The target was a VapC45 PIN-like domain-containing protein from Actinomycetes.

Target sequence: MKLLLDENVPLPMARIVRLLLKHHVIEHVAELSGWAGTKDVELYTRAAADGFQIVVTNDTKQLSRPLEVAAIAESGLHRIEYRQNHKHGGLVGLGAAIATVCAGLPHTLTELDRAESQRLVSLNAVDPSQQNRLRIVDPASVPPKFWPVGSRK

Starting minibinder, 87 residues: MDDILEELSEDGRSLYLLAEEFLKILKKAFKEIEKNGDKEEFIQIVKALADAFIYSAEHNDLDEKGKRVFRELLREIYSFKKKARKQ

Co-folded model of the target and the binder:
């Protein structure tokens, strides 16, 4: 699958994910010519047009912003968000984020490869035994608050 | 150390580079916990990175040299768990 890592994802994460998932195409917004500074609404449109299938982001608030939600929904792209533990900043916080992503991405990509339509994914914790560590949601069945209701044809 | 990379297959090199990135993260995070860090969270990070490293090895076609390097690097990753417990 072809994954786009949003500008808020640290570049060390991009290197690591690329090594972990060598059979997937991994690009980072900061590594693509002319993509730096792309606004969230525009990002999903550009990513869909450029053949990306998945956007990975650290911005958990995108689903609370109506214009971003509409852009995500219209793009049809899978969206993977991960959380960084606010209690532990600095290098431990980065290590926790990388561990969360590396632990969750392989299973997530297996499930997304089977999916018939768009999925929203949350990677919430490092520990594989925690409930809700990994959550995959069909937004047509369990829509986010501002998710578009039906098609306006 | 560059000599090791030249002797490894493409899959073995990818695995070696992944371990280097994980070890860099662990070394820096370990220095942070020496001050006032949460040892239990750090140990969970070590376990999660080790599991991801094992996943990577399982999805690579490693020759015998690559398998030997994998085992050595996995031990090095796990050594941080022991180091954290000694603090």
């Amino acid at each position: 699958m072809k994954l786009l890592l949003d500008e808020n994802v640290p570049l060390p994460m991009a290197r690591i994910v690329r090594l972990l998932l060598k059979h997937h195409v991994i690009e980072h917004v900061a590594e693509l010519s002319g993509w730096a500074g792309t606004k969230d609404v525009e990002l999903y449109t550009r990513a869909a047009a450029d053949g990306f299938q998945i956007v990975v982001t650290n911005d958990t608030k995108q689903l609370s912003r109506p214009l971003e939600v509409a852009a995500i929904a219209e793009s049809g792209l899978h969206r993977i968000e991960y959380r960084q533990n606010h209690k532990h900043g600095g290098l431990v916080g980065l290590g926790a984020a990388i561990a969360t992503v590396c632990a969750g991405l392989p299973h997530t990509l297996t499930e997304l490869d089977r999916a018939e339509s768009q999925r929203l994914v949350s990677l919430n914790a490092v520990d594989p035994s925690q409930q809700n560590r990994l959550r995959i949601v069909d937004p047509a069945s369990v829509p986010p608050k501002f998710w578009p209701v039906g098609s306006r044809k | 150390m560059d000599d090791i990379l030249e002797e490894l297959s493409e899959d073995g090199r990818s695995l070696y580079l992944l371990a280097e990135e994980f070890l860099k993260i662990l070394k820096k995070a370990f220095k942070e916990i020496e001050k006032n860090g949460d040892k239990e969270e750090f140990i969970q990070i070590v376990k999660a990175l080790a599991d991801a490293f094992i996943y990577s090895a399982e999805h690579n076609d490693l020759d015998e040299k690559g398998k030997r390097v994998f085992r050595e690097l996995l031990r090095e990753i796990y050594s941080f768990k022991k180091k954290a417990r000694k603090q």

The site was a mostly helical, nonpolar surface, formed by target Ile16, Leu19 and Leu20 and a stretch from Leu91 to Pro106, with Arg15 and Lys22 supplying positive charge. The binder lay against it with helices 2 and 3. All structures and shifts in binding here were computed, and none was checked by experiment. Each design was made from the best so far, called the baseline.

## Leu17 to Glu

What Leu17 to Glu did, basically, was sharply reduce predicted binding. This helix 2 leucine rested against target Leu19, and so did the glutamate. The likely cost was holding a carboxylate against a hydrocarbon side chain, which offers nothing in exchange for the water it displaces.

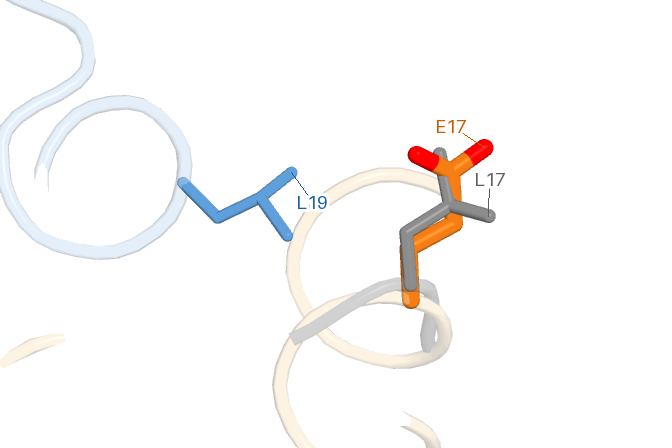
Leu17 to Glu beside target Leu19, with the old side chain gray, the new one orange and the target blue. Throughout, dashed lines are the polar contacts of just the one model drawn; the discussion ignores those that don't recur across predictions.

## Lys28 to Met

With Lys28 to Met included, the binder was predicted to underperform the baseline. Both side chains reached from helix 2 to target Leu91. Lysine's long carbon stem apparently served that contact already, and removing its charge brought no new partner.

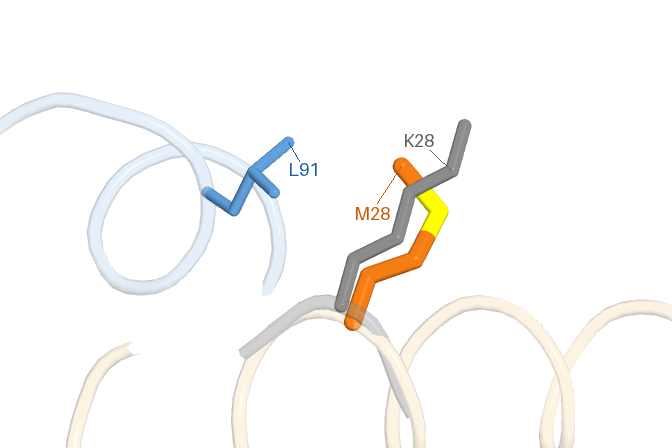
Lys28 to Met next to target Leu91.

## Lys28 to Leu and Asn60 to Asp

In brief, Lys28 to Leu with Asn60 to Asp seemed to hurt modelled binding. Leucine kept the contact with target Leu91, while loop residue 60 traded a hydrogen bond to target Lys22 for a salt bridge. Binder Asp51 also paired with target Arg133, though binder Asp38 left target His88. These mostly reasonable contacts did not explain the decline.

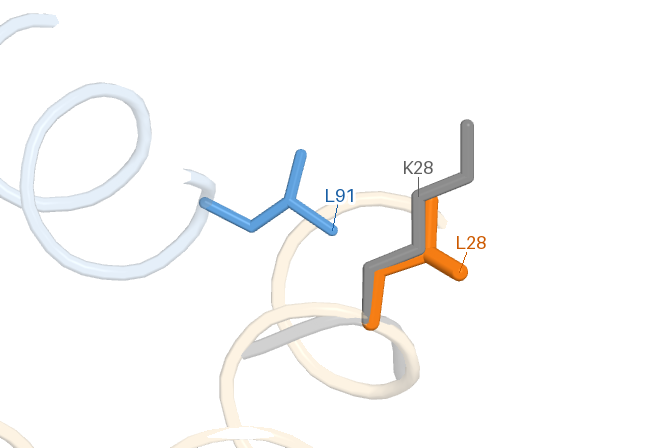
Lys28 to Leu, shown with target Leu91.

## Leu49 to Phe

When Leu49 to Phe went into the binder, predicted affinity rose. The leucine on helix 3 had contacted target Ala99, and the larger ring reached Ile98 as well, although binder Ile25 eased away from that residue. Small target side chains such as Ala99 leave room above the helix, and phenylalanine probably filled it better. This design became the baseline.

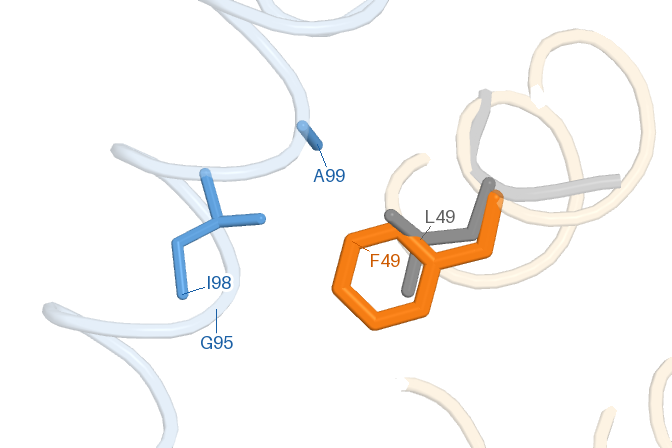
Leu49 to Phe with target Gly95, Ile98 and Ala99.

## Phe22 to Tyr and Lys28 to Met

With Phe22 to Tyr and Lys28 to Met, the computed interaction was strongly disfavoured. Binder Phe22 had lain against target Ile16 and Cys102, and Lys28 against target Leu91, but the variant could not be placed reliably. A hydroxyl in that nonpolar patch may have been costly, though Met28 had also been unfavourable alone.

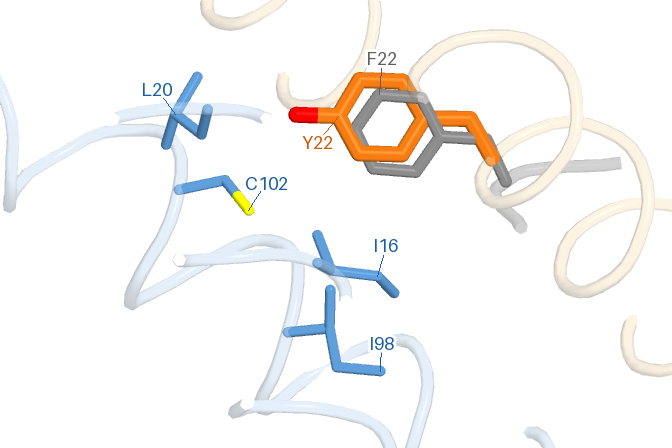
Phe22 to Tyr among target Ile16, Leu20, Ile98 and Cys102.

## Asp51 to Ile

The next mutation was Asp51 to Ile, and the predicted outcome was essentially no change. Either side chain on helix 3 touched target Pro128, suggesting that this contact cared little about charge or greasiness. The baseline kept Asp51.

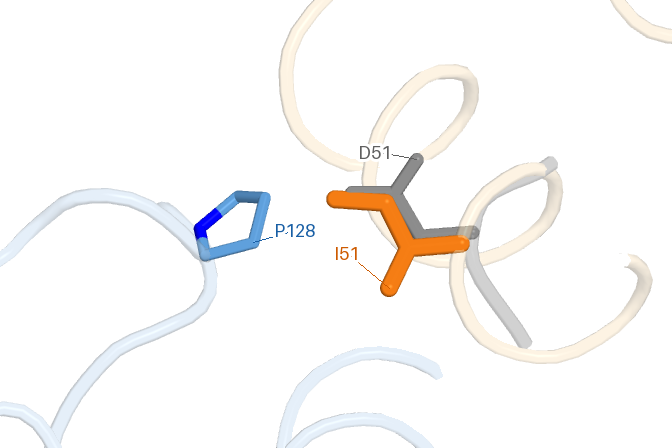
Asp51 to Ile beside target Pro128.

## Tyr55 to Val

What Tyr55 to Val did was lower expected binding. Valine still met target Pro106 from helix 3, but an aromatic ring offers proline a broad face to stack on, which a short, branched side chain probably could not match.

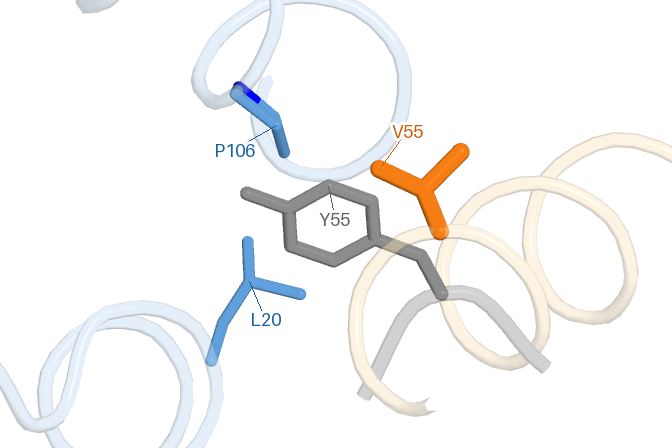
Tyr55 to Val with target Leu20 and Pro106.

## Tyr55 to Asp

Carrying Tyr55 to Asp, the binder was predicted to fall far behind the baseline. Aspartate lost target Pro106 and found no lasting partner, and binder Leu18 also came off target Leu20. Valine had at least preserved some nonpolar contact, which may be why it cost less.

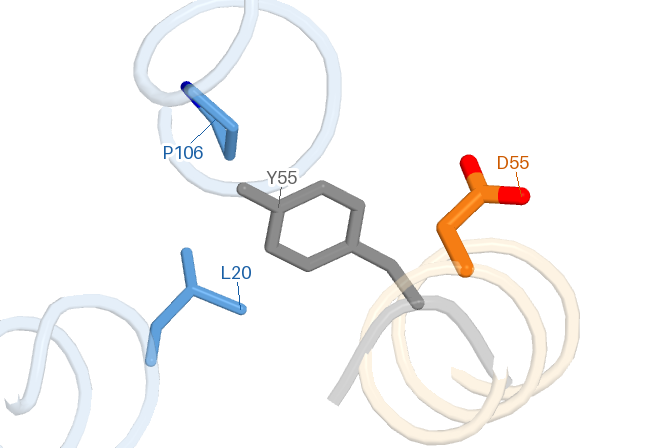
Tyr55 to Asp near target Leu20 and Pro106.

## Glu21 to Leu and Tyr55 to Ile

In short, Glu21 to Leu with Tyr55 to Ile seemed to hurt predicted binding badly. On helix 2, leucine stayed against target Arg15 and Ile16 but could not replace glutamate's salt bridge to the arginine. Ile55 still touched target Pro106, without a ring. Both losses plausibly mattered, but their shares could not be separated.

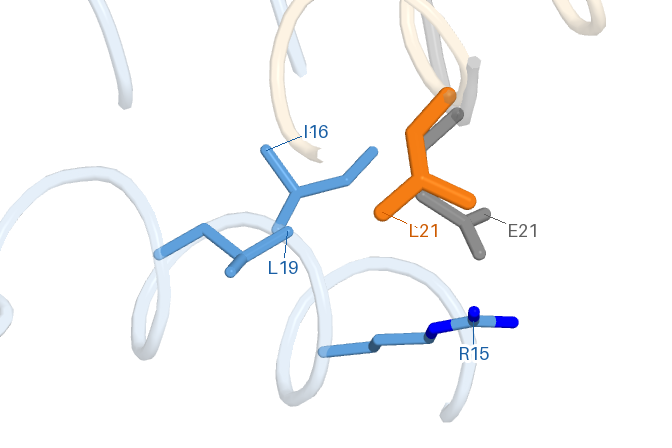
Glu21 to Leu with target Arg15, Ile16 and Leu19.

## Leu18 to Ile and Ile45 to Val

When Leu18 to Ile and Ile45 to Val were introduced, computed affinity fell steeply. Leu18 on helix 2 had covered target Leu19 and Leu20, and Ile45 on helix 3 had covered target Gly95, Ala96 and Ala99. No trustworthy arrangement emerged for the variant. Moving a branch on one helix while shortening a side chain on the other may have spoiled a close fit.

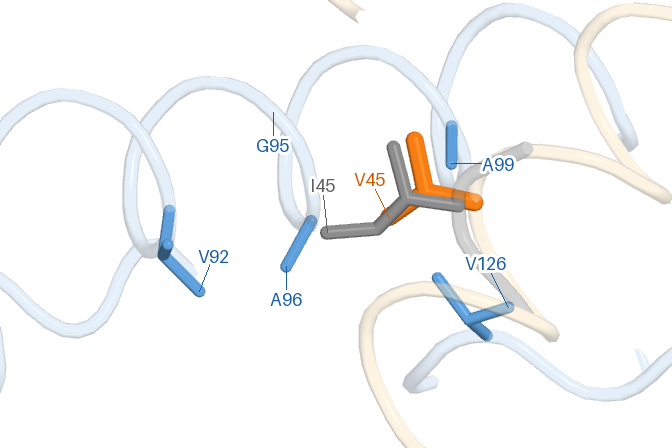
Ile45 to Val with target Val92, Gly95, Ala96, Ala99 and Val126.

## Phe49 to Gln

Under Phe49 to Gln, the modelled interaction was heavily disfavoured. Where the ring had sat on target Ile98 and Ala99, glutamine only grazed Ile98. Together with leucine's earlier showing, this suggested that the position rewarded nonpolar bulk.

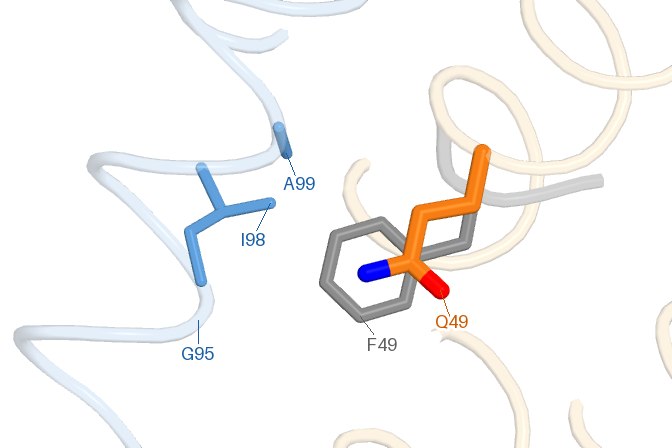
Phe49 to Gln facing target Gly95, Ile98 and Ala99.

## Ile25 to Thr

The binder next received Ile25 to Thr, and the predicted result was a large decline. In the baseline, this helix 2 isoleucine only brushed target Ile16, Leu91, Gly95 and Ile98, and threonine brushed all but Leu91. Such light contacts hardly explained the size of the loss. Perhaps the hydroxyl was poorly accommodated among nonpolar neighbours.

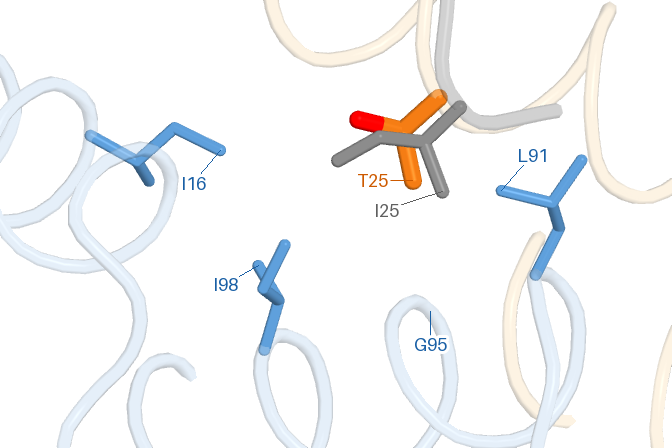
Ile25 to Thr amid target Ile16, Leu91, Gly95 and Ile98.

## Ala29 to Met and Tyr55 to His

What Ala29 to Met and Tyr55 to His did together was weaken predicted binding. Methionine on helix 2 added target Gly95 to alanine's contacts with Leu91 and Val92, and histidine stayed on target Pro106. However, binder Glu32 lost its hydrogen bond to the target Leu91 backbone, and binder Phe22 left target Ile16. Crowding at position 29 or the smaller, more polar ring at 55 could have been responsible.

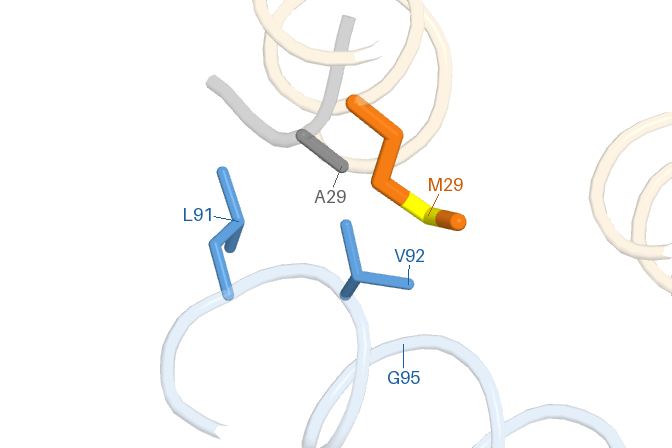
Ala29 to Met with target Leu91, Val92 and Gly95.

## Ser14 to Thr and Glu41 to Tyr

With Ser14 to Thr and Glu41 to Tyr included, the binder was predicted to outbind the baseline. On helix 2, serine had touched target Lys22, whereas threonine met target Leu19. On helix 3, glutamate had only skimmed the surface, while tyrosine settled against target His88, Val92, Ala96 and Val126. Both added nonpolar contact, so neither could take sole credit. They joined Phe49 in the new baseline.

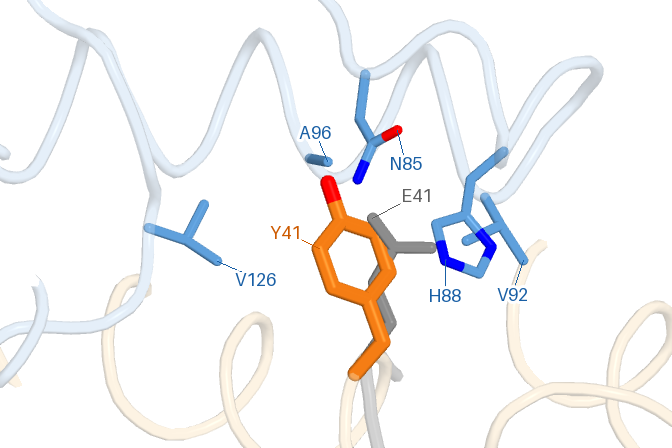
Glu41 to Tyr with target Asn85, His88, Val92, Ala96 and Val126.

## Asp11 to Asn and Leu17 to Glu

Briefly, Asp11 to Asn with Leu17 to Glu seemed to damage computed binding severely. The variant had no dependable placement on the target. Asparagine lacked the charge behind Asp11's salt bridge to target Lys22, but Glu17, replacing the leucine on target Leu19, had been very costly alone, so the bridge's own worth remained unclear.

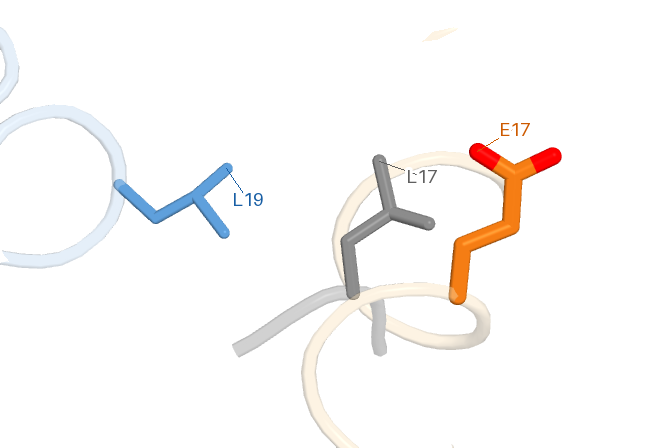
Leu17 to Glu near target Leu19, with the variant laid onto the earlier design's pose.

## Ala52 to Leu

When Ala52 to Leu was put in, predicted affinity dropped sharply. Alanine on helix 3 had touched target Cys102, and leucine reached Ala103 too. Meanwhile binder Leu18, Phe22 and Ile25 lost their respective contacts with target Leu20, Cys102 and Ile98, and binder Lys24 came near the like charge of target Arg15. The larger side chain probably acted as a wedge, unseating helix 2.

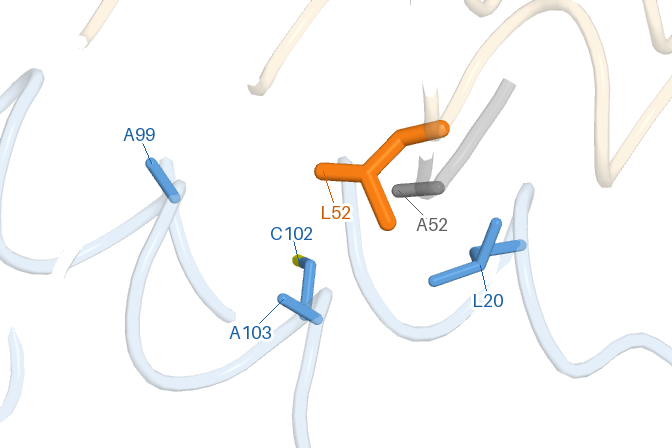
Ala52 to Leu with target Leu20, Ala99, Cys102 and Ala103.

## Glu10 to Asp and Tyr41 to Leu

Under Glu10 to Asp and Tyr41 to Leu, the modelled interaction was largely unaffected. Neither acid at position 10 held a target contact, and leucine met the same target residues as tyrosine: His88, Val92, Ala96 and Val126. Covering that patch apparently did not require a ring. Neither mutation was carried forward.

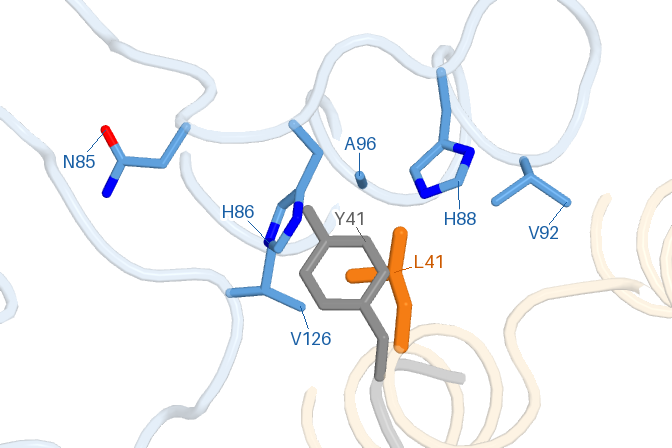
Tyr41 to Leu with target residues including His88, Val92, Ala96 and Val126.

## Leu17 to Val

Leu17 was changed to Val, and predicted binding stayed about level. Valine kept the contact with target Leu19. Glutamate had kept it too, so nonpolar character seemed to matter more here than length. Leu17 stayed in the baseline.

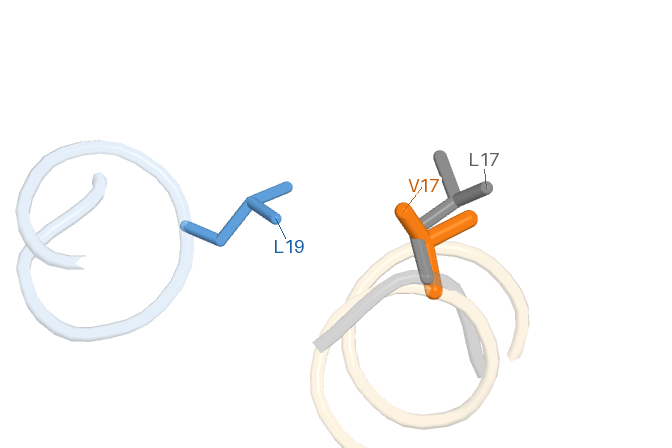
Leu17 to Val beside target Leu19.

## Phe22 to Tyr and Tyr41 to Met

What Phe22 to Tyr and Tyr41 to Met did was greatly reduce expected binding. Tyr22 retained target Ile16 and Cys102, while Met41 held target His88 and Val126 but lost Val92 and Ala96. Both designs containing Tyr22 fared very poorly, consistent with an unwelcome hydroxyl, but it was never tried alone, and thinner coverage at position 41 may have contributed.

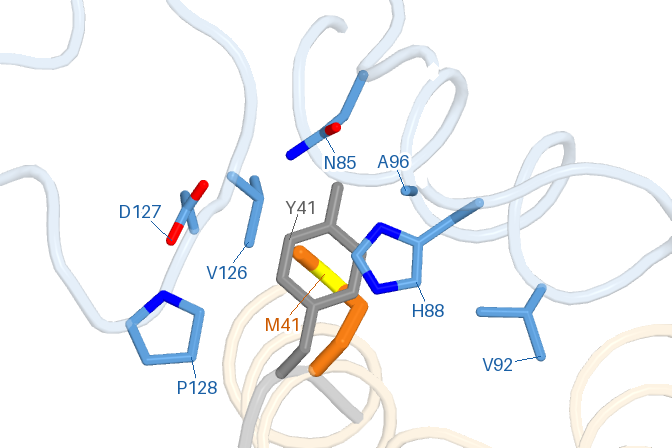
Tyr41 to Met with target residues including His88, Val92, Ala96 and Val126.

## The best design and what the predictions favoured

The best design carried Ser14 to Thr, Glu41 to Tyr and Leu49 to Phe. It was predicted to bind far better than the start, with a confidently modelled interface.

Final sequence: MDDILEELSEDGRTLYLLAEEFLKILKKAFKEIEKNGDKEYFIQIVKAFADAFIYSAEHNDLDEKGKRVFRELLREIYSFKKKARKQ

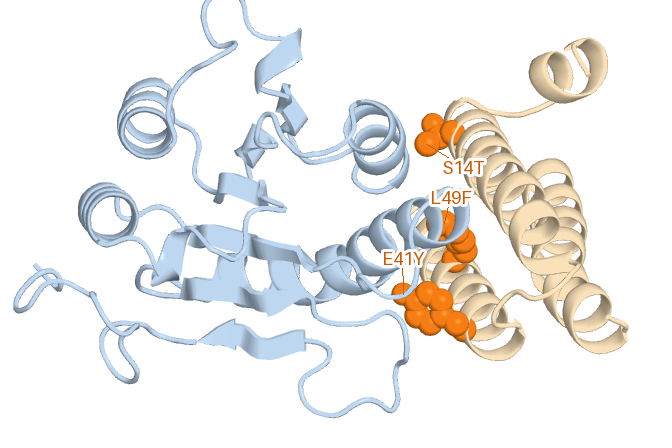
The final complex, with the target pale blue, the binder pale orange and the side chains that differ from the start as orange spheres.

The predictions favoured a nonpolar face fitted closely to the target's helices. On binder helix 3, that meant phenylalanine at 49 over target Ile98 and Ala99, tyrosine at 55 against target Pro106, and tyrosine or leucine at 41 across the patch around target Val92. On helix 2, it meant leucine or valine at 17 and isoleucine at 25. Binder Thr14, Leu18, Phe22 and Ile45 completed the face, though the evidence for them came only from paired mutations.

Around this face, the favoured design kept binder Asp11 and Glu21 paired with target Lys22 and Arg15, binder Glu32 hydrogen-bonded to the target backbone at Leu91 and Val92, and lysine at binder position 28.

The predictions went against the charged or polar replacements tried at binder positions 17, 25, 49 and 55, and against extra bulk at 52 and possibly 29. A larger side chain seemed to pay where there was room for it, and to cost where it pushed its neighbours off the target.